Side-chain changes in a minibinder against holo-[acyl-carrier-protein] synthase

The target is bacterial holo-[acyl-carrier-protein] synthase, the enzyme that attaches a phosphopantetheine arm to acyl carrier protein. The site is a largely β-strand surface of mixed hydrophobic and polar residues, bordered by a helix and loops. All structures here are computed, and each change in binding reflects a model's assessment of the interface rather than a measurement.

Target sequence: MIQGIGVDIVDIARMQQRIDAASGFRELVFSPAEITYCESKANKYESYAARFAAKEAFLKAVGIGIDFSIDLNQIEITNNKAGKPYFVYTKQVEALLLTHIGFVPDAQVSLSHSREQAIAFVLFNKN

Starting binder, 67 residues: SFFDEDEEDFEEFKKKHSEAFEDVVEEVIKILMKNNGFTREEAEELIKEAVLNFLGFKKDDGYFKIV

A model of the two together, with the target as the first chain:
Amino acid sequence: MIQGIGVDIVDIARMQQRIDAASGFRELVFSPAEITYCESKANKYESYAARFAAKEAFLKAVGIGIDFSIDLNQIEITNNKAGKPYFVYTKQVEALLLTHIGFVPDAQVSLSHSREQAIAFVLFNKN
Amino acid sequence: SFFDEDEEDFEEFKKKHSEAFEDVVEEVIKILMKNNGFTREEAEELIKEAVLNFLGFKKDDGYFKIV
Repeated sequence: MIQGIGVDIVDIARMQQRIDAASGFRELVFSPAEITYCESKANKYESYAARFAAKEAFLKAVGIGIDFSIDLNQIEITNNKAGKPYFVYTKQVEALLLTHIGFVPDAQVSLSHSREQAIAFVLFNKN
Repeated sequence: SFFDEDEEDFEEFKKKHSEAFEDVVEEVIKILMKNNGFTREEAEELIKEAVLNFLGFKKDDGYFKIV
């Protein structure tokens, strides 16, 4: 049974500005594995923007707002061999989700981008 | 009217993001139909609601609105 849906859109140029500012934002938001992946891409800011949109859409889908702090770099987006994105949670994030919503969600993510923006949709089900 | 504004906002959103939107929406529709038993119309309506809630976040002071 579907329990939530979230959508988010991230401006790629704004993502570039945040990353290039070298303020620590990148390391706060993205895991080391995500940074390695995004830095390997010719159009890395699209990859960063898509992952940020996915994390924000995830929080919307599970209904976690400003009242609950999850470290975004602990919600990792990775790709399987076919290039399909999926979420990987640390044990710490799993424990927080269990406390907040009572289960660890089975979340699915779809990503795309235009020249200017990345879009993410996240669906989550109760197992 | 209130409902007319929502429909116009959704149509404008679709025009602005047509390429990326179409790809993601079709994938999400397939997931909802296959895994959750939605009709296509039900899936499209849920997606529309999610987009309108997102547009509300942009209008209402950011992205903290719970969906």

The binder initially meets the site with three helices. Helix 1 touches target I9 and Q117, helix 2 runs along target S110 to H113, F121 and L123, and helix 3 covers target I5 and V7 to I9. Each variant is compared with its parent, the best design up to that point. Mutations always refer to the binder.

The first variant combines A20→M and V25→A in helix 2. A20 lies against target S112 and H113, while V25 has no steady contact. The variant is predicted to be a better binder and becomes the parent. M20 keeps both contacts and also reaches target I9, Q117, A118 and I119, whereas A25 makes none. The flexible methionine probably fills space that alanine leaves empty, although the mutations are not tested separately.

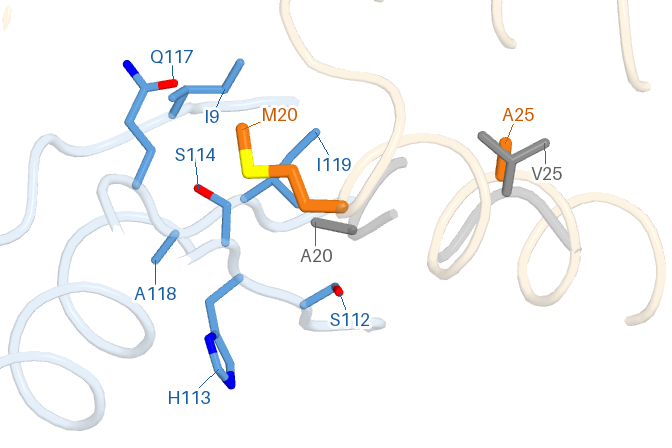
A20→M and V25→A near target I9, S112, H113 and I119, with old side chains in gray, new ones in orange and target residues in blue. Each close-up shows one of several predicted models, with close polar atoms joined by dashes; only those that persist from model to model count as bonds in the text.

F54→Y in helix 3 is next paired with I66→V in the C-terminal loop. F54 covers target V7, D8 and I9, and I66 has no lasting partner. The pair has essentially no predicted effect, and the parent stays. Y54 touches the same three residues and V66 none, suggesting room for the added hydroxyl.

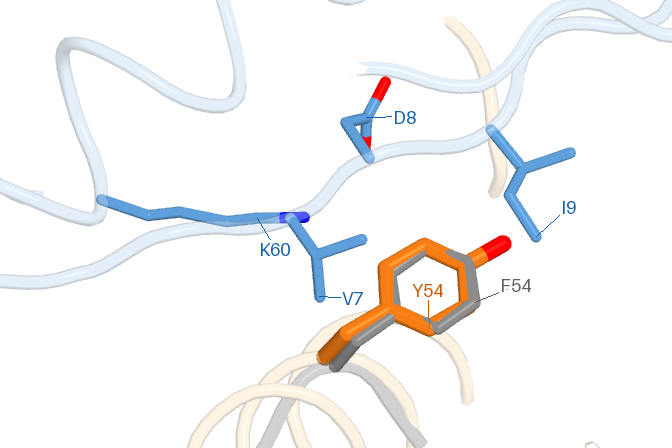
F54→Y with target V7, D8, I9 and K60.

V24→I and A50→R enlarge two interface residues. V24, in helix 2, touches target S110 to S112, I119 and F121, and A50, in helix 3, touches target I5. With both introduced, predicted affinity falls sharply, and they are discarded. I24 adds target A120 and R50 still meets I5, but binder H17 and L32 lose target I9 and I2, respectively. Extra bulk may disturb the seating of the helices, or arginine's charge may suit its hydrophobic neighbor poorly.

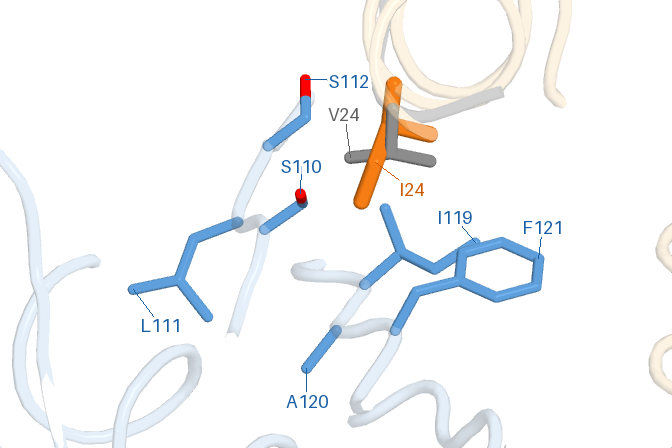
V24→I with target S110 to S112 and I119 to F121.

Another variant shortens that same valine, V24→A, and adds E19→K at a helix 2 position without steady target contact. The model counts this as a gain for binding, and both mutations are carried forward. A24 retains target F121, gives up its other packing and forms a backbone hydrogen bond to target S110. The binder's M20 backbone also bonds to target S112, as D23 lets go of it. A smaller side chain plausibly lets the helix settle against the strand, though K19, still without a partner, could contribute through charge.

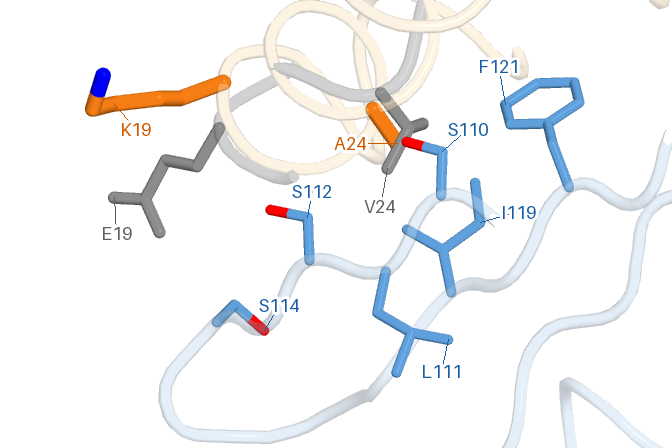
V24→A and E19→K with target S110, S112, I119 and F121.

I31→Q and N36→F alter the far end of helix 2, where I31 rests on target L123 and N36 touches target I2 and hydrogen-bonds to N125. With these present, the binder's hold is expected to loosen greatly, so the parent remains. Q31 only grazes target K84, Q108 and L123, and F36 lies against I2 and N125 without the hydrogen bond. Each probably removes a chemical match, one hydrophobic and the other polar.

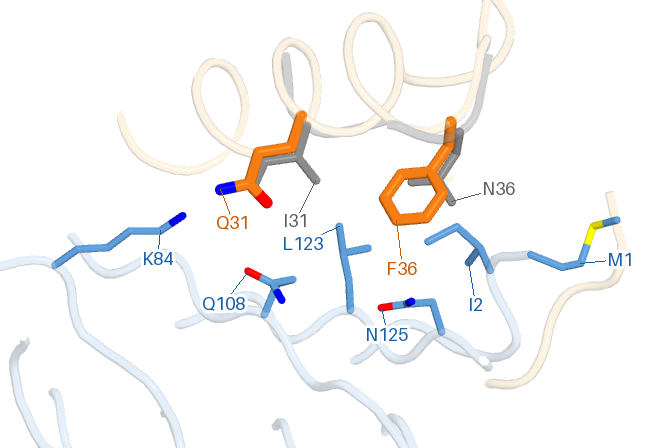
N36→F and I31→Q with target I2, Q108, L123 and N125.

F54→Y and I66→V return on the current parent, again replacing the ring over target V7 to I9 and an unengaged loop residue. Predicted recognition is about equal to the parent's, and neither is kept. Y54 preserves the ring's contacts, while the pose shifts, V66 meets target G4 and binder Y63 meets target I64. These loop contacts appear to add little.

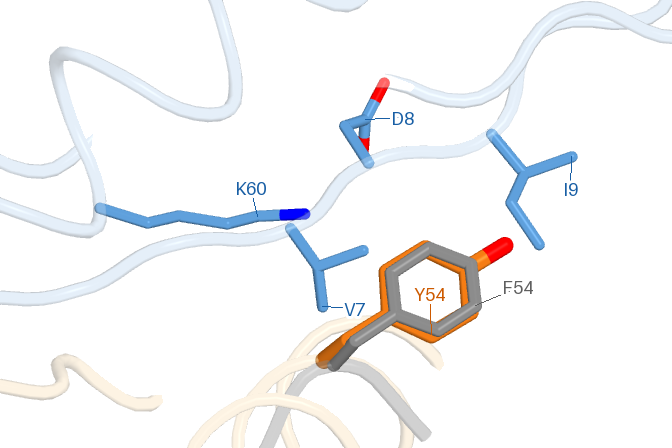
F54→Y beside target V7, D8, I9 and K60.

F54→Y is then combined with F21→Y in helix 2. The two phenylalanines touch target V7 to I9 and F121, respectively. This variant is modelled as a better binder and becomes the parent. Both tyrosines keep the same partners, so the contacts do not explain the gain. The earlier neutral results with Y54 point toward Y21, without isolating it.

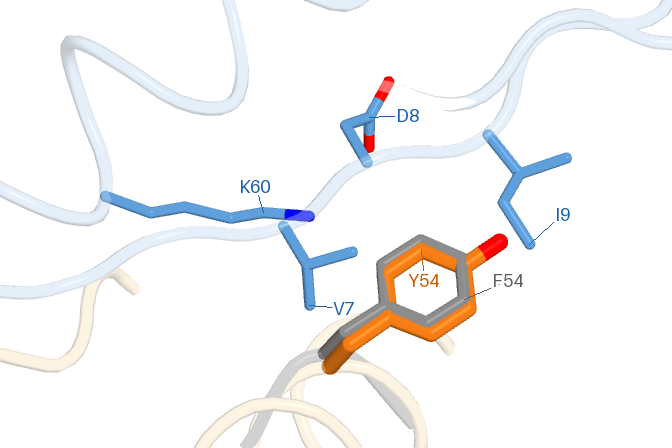
F54→Y and the surrounding target residues V7, D8, I9 and K60.

V28→A trims a helix 2 residue touching target F121 and L123, and D60→Y replaces a helix 3 residue with no steady contact. The predicted effect is unfavorable, and the pair is dropped. A28 keeps F121 but loses L123, Y60 finds no partner, and binder F57 leaves target K60. Alanine may be too short to span this hydrophobic patch.

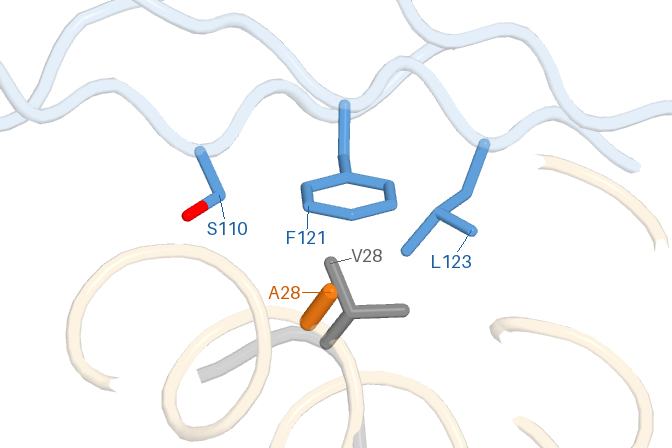
V28→A with target S110, F121 and L123.

G56→N and F57→Y fall in helix 3, where G56 is unengaged and F57 lies against target K60. With these introduced, computed affinity holds roughly steady, and the parent is retained. N56 makes no contact and Y57 still meets K60, presumably because either ring can rest along the lysine's aliphatic portion.

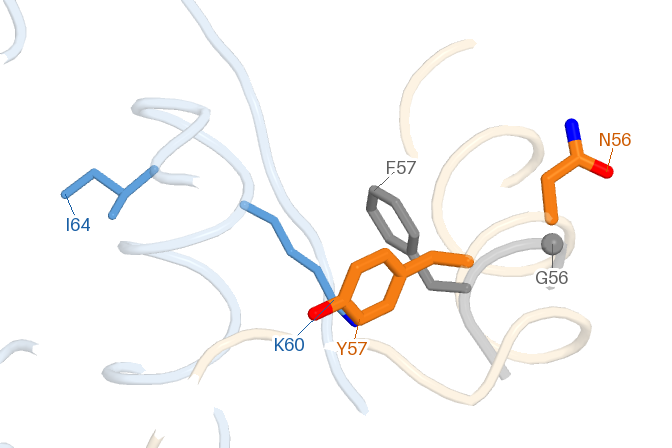
F57→Y and G56→N with target K60 and I64.

K48→I in helix 3 accompanies I66→V. K48 has no steady contact, but in this parent I66 touches target I5. The model finds a large loss for binding, and the variant is set aside. Neither new residue engages the target, and binder F57 loses target K60. Since V66 was tolerated earlier, the cost may arise because I66 now has a contact to lose, or because an isoleucine at 48 unsettles the helix.

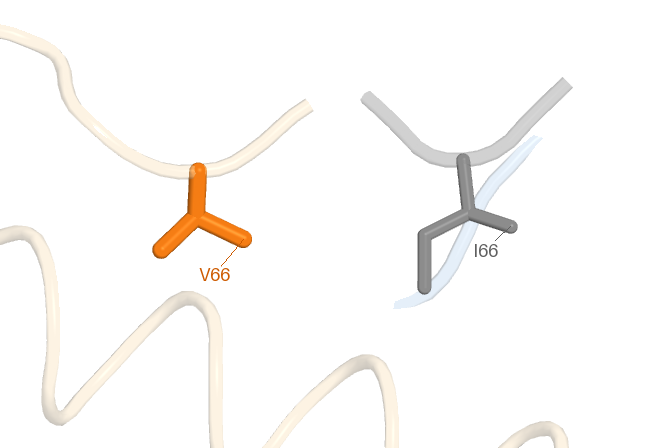
I66→V, with the old binder laid onto the new pose and no target residue close enough to be drawn.

Y63→F and F64→D change the loop itself. Y63 touches target L59, K60 and I64, while F64 only brushes target K60, A61 and G63. With both present, binding is expected to stay about the same, and the parent stands. The loop changes partners: F63 meets target V10, R14, M15, R18, F25 and F52, and binder D64 and D61 form salt bridges with target R14. That new contacts bring no clear gain suggests the loop has alternative resting places of similar value.

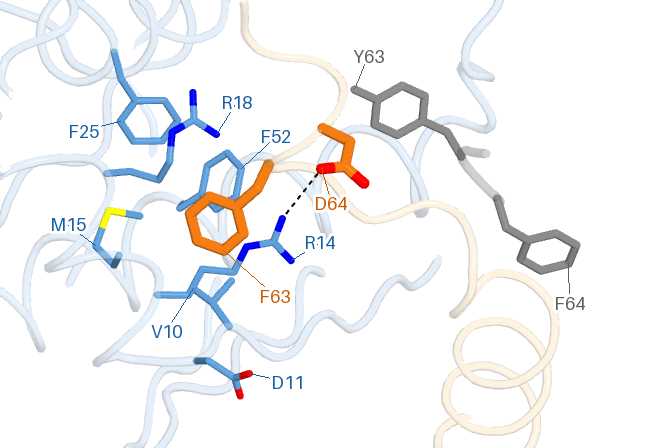
Y63→F and F64→D with target R14, M15, R18, F25 and F52, the old binder laid onto the new pose.

Y21→F and A24→E replace two residues touching target F121, with A24 also bonded to target S110 through its backbone. Predicted recognition is far poorer than in the parent, and both are rejected. F21 keeps F121, and E24 bonds to S110 and reaches target S112 and I119. However, the pose shifts, and binder M20 and E27 lose their hydrogen bonds to S112 and S110, respectively. Crowding at 24 would fit the earlier variants, but the missing Y21 hydroxyl may also matter.

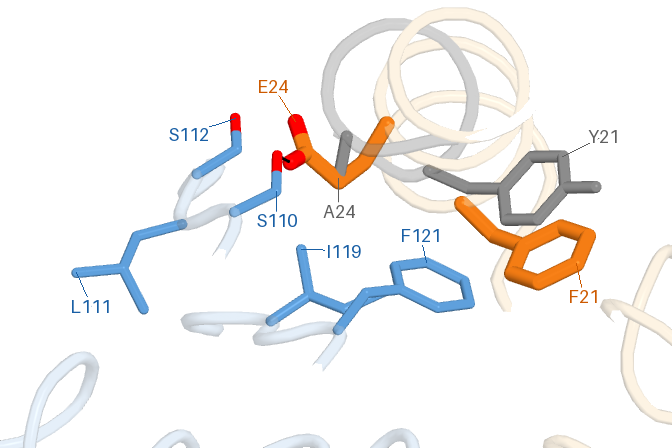
A24→E and Y21→F with target S110, S112, I119 and F121.

F13→W in helix 1 and L46→V in helix 3 affect residues resting on target I9 and I5, respectively. The variant is predicted to be a much worse binder and is not kept. Both contacts survive and W13 adds target I119, but binder H17 loses target I9 and binder L32 loses target I2. Enlarging one support while shortening another may unsettle the neighboring packing.

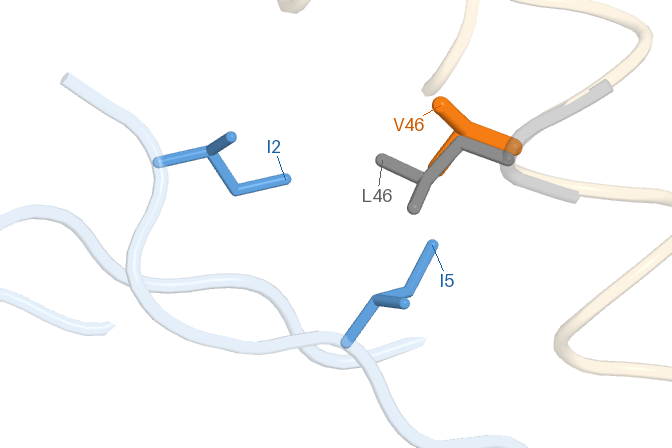
L46→V with target I2 and I5.

A25→F and N35→T alter peripheral helix 2 residues that only skim target F121 and Q108, respectively. The computed effect is strongly unfavorable, leaving the parent in place. F25 still scarcely reaches F121 and T35 has no partner. Binder Y21 loses F121, and the hydrogen bonds from binder M20 to target S112 and binder N36 to target N125 disappear. The damage seems indirect, perhaps from disturbed packing of helix 2.

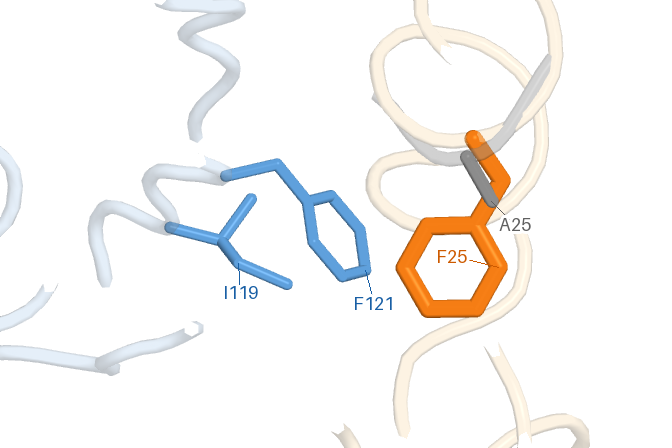
A25→F with target I119 and F121.

D23→E and L32→A also lie in helix 2, where D23 grazes target S112 and L32 touches target I2 and L123. With these introduced, predicted affinity falls, and neither is adopted. E23 hydrogen-bonds to S112, but A32 retains only a faint contact with I2, the pose shifts and binder M20 loses its backbone bond to S112. The new polar contact probably cannot offset the lost hydrophobic packing.

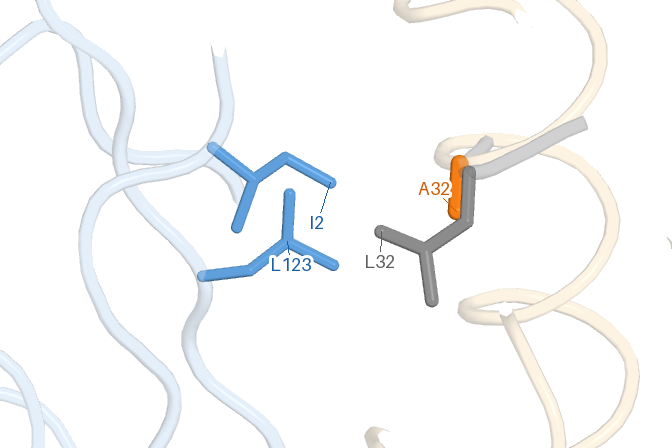
L32→A with target I2 and L123.

D23→V replaces the same aspartate near target S112, alongside I47→M at a helix 3 residue touching target F121. The model indicates a loss for binding, so the parent is unchanged. V23 now lies against S112, and M47 adds target I5 while keeping F121. These added contacts do not explain the decline.

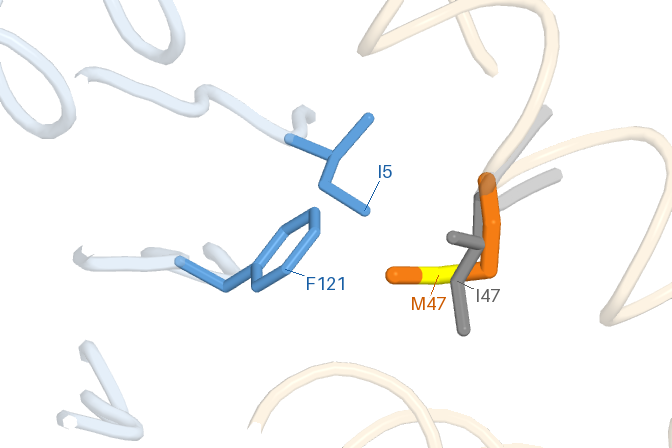
I47→M with target I5 and F121.

The best design overall is therefore the seventh variant, carrying E19→K, A20→M, F21→Y, V24→A, V25→A and F54→Y. It is predicted to bind far better than the starting design, with a confidently modelled interface.

Final sequence: SFFDEDEEDFEEFKKKHSKMYEDAAEEVIKILMKNNGFTREEAEELIKEAVLNYLGFKKDDGYFKIV

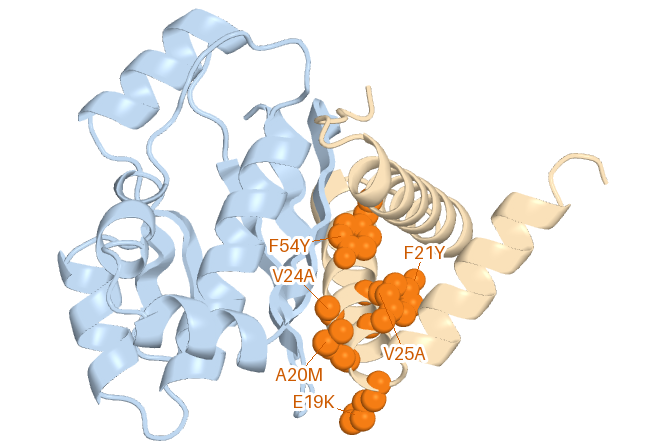
The final complex, with the target in pale blue, the binder in pale orange and side chains that differ from the start as orange spheres.

For this target, the predictions favor a helix 2 seated closely on the strands, with a long, flexible hydrophobic residue at binder position 20 reaching target I9 and I119, and a small one at 24 beside target S110. They favor retaining Y21, V28, I31, L32 and I47 over the target patch formed by F121, L123 and I2, with E27 and N36 hydrogen-bonding to target S110 and N125. Binder F13 on target I9, and L46, A50 and I66 on target I5, are also best preserved. Either phenylalanine or tyrosine appears acceptable at 54 and 57, and the loop at 63 and 64 seems adaptable. With the caveat that every mutation was tried in a pair, the predictions argue against bulk at 24 or 25, arginine at 50, shortening the hydrophobic supports, and losing the polar contact at 36. More contacts alone do not make a better predicted binder.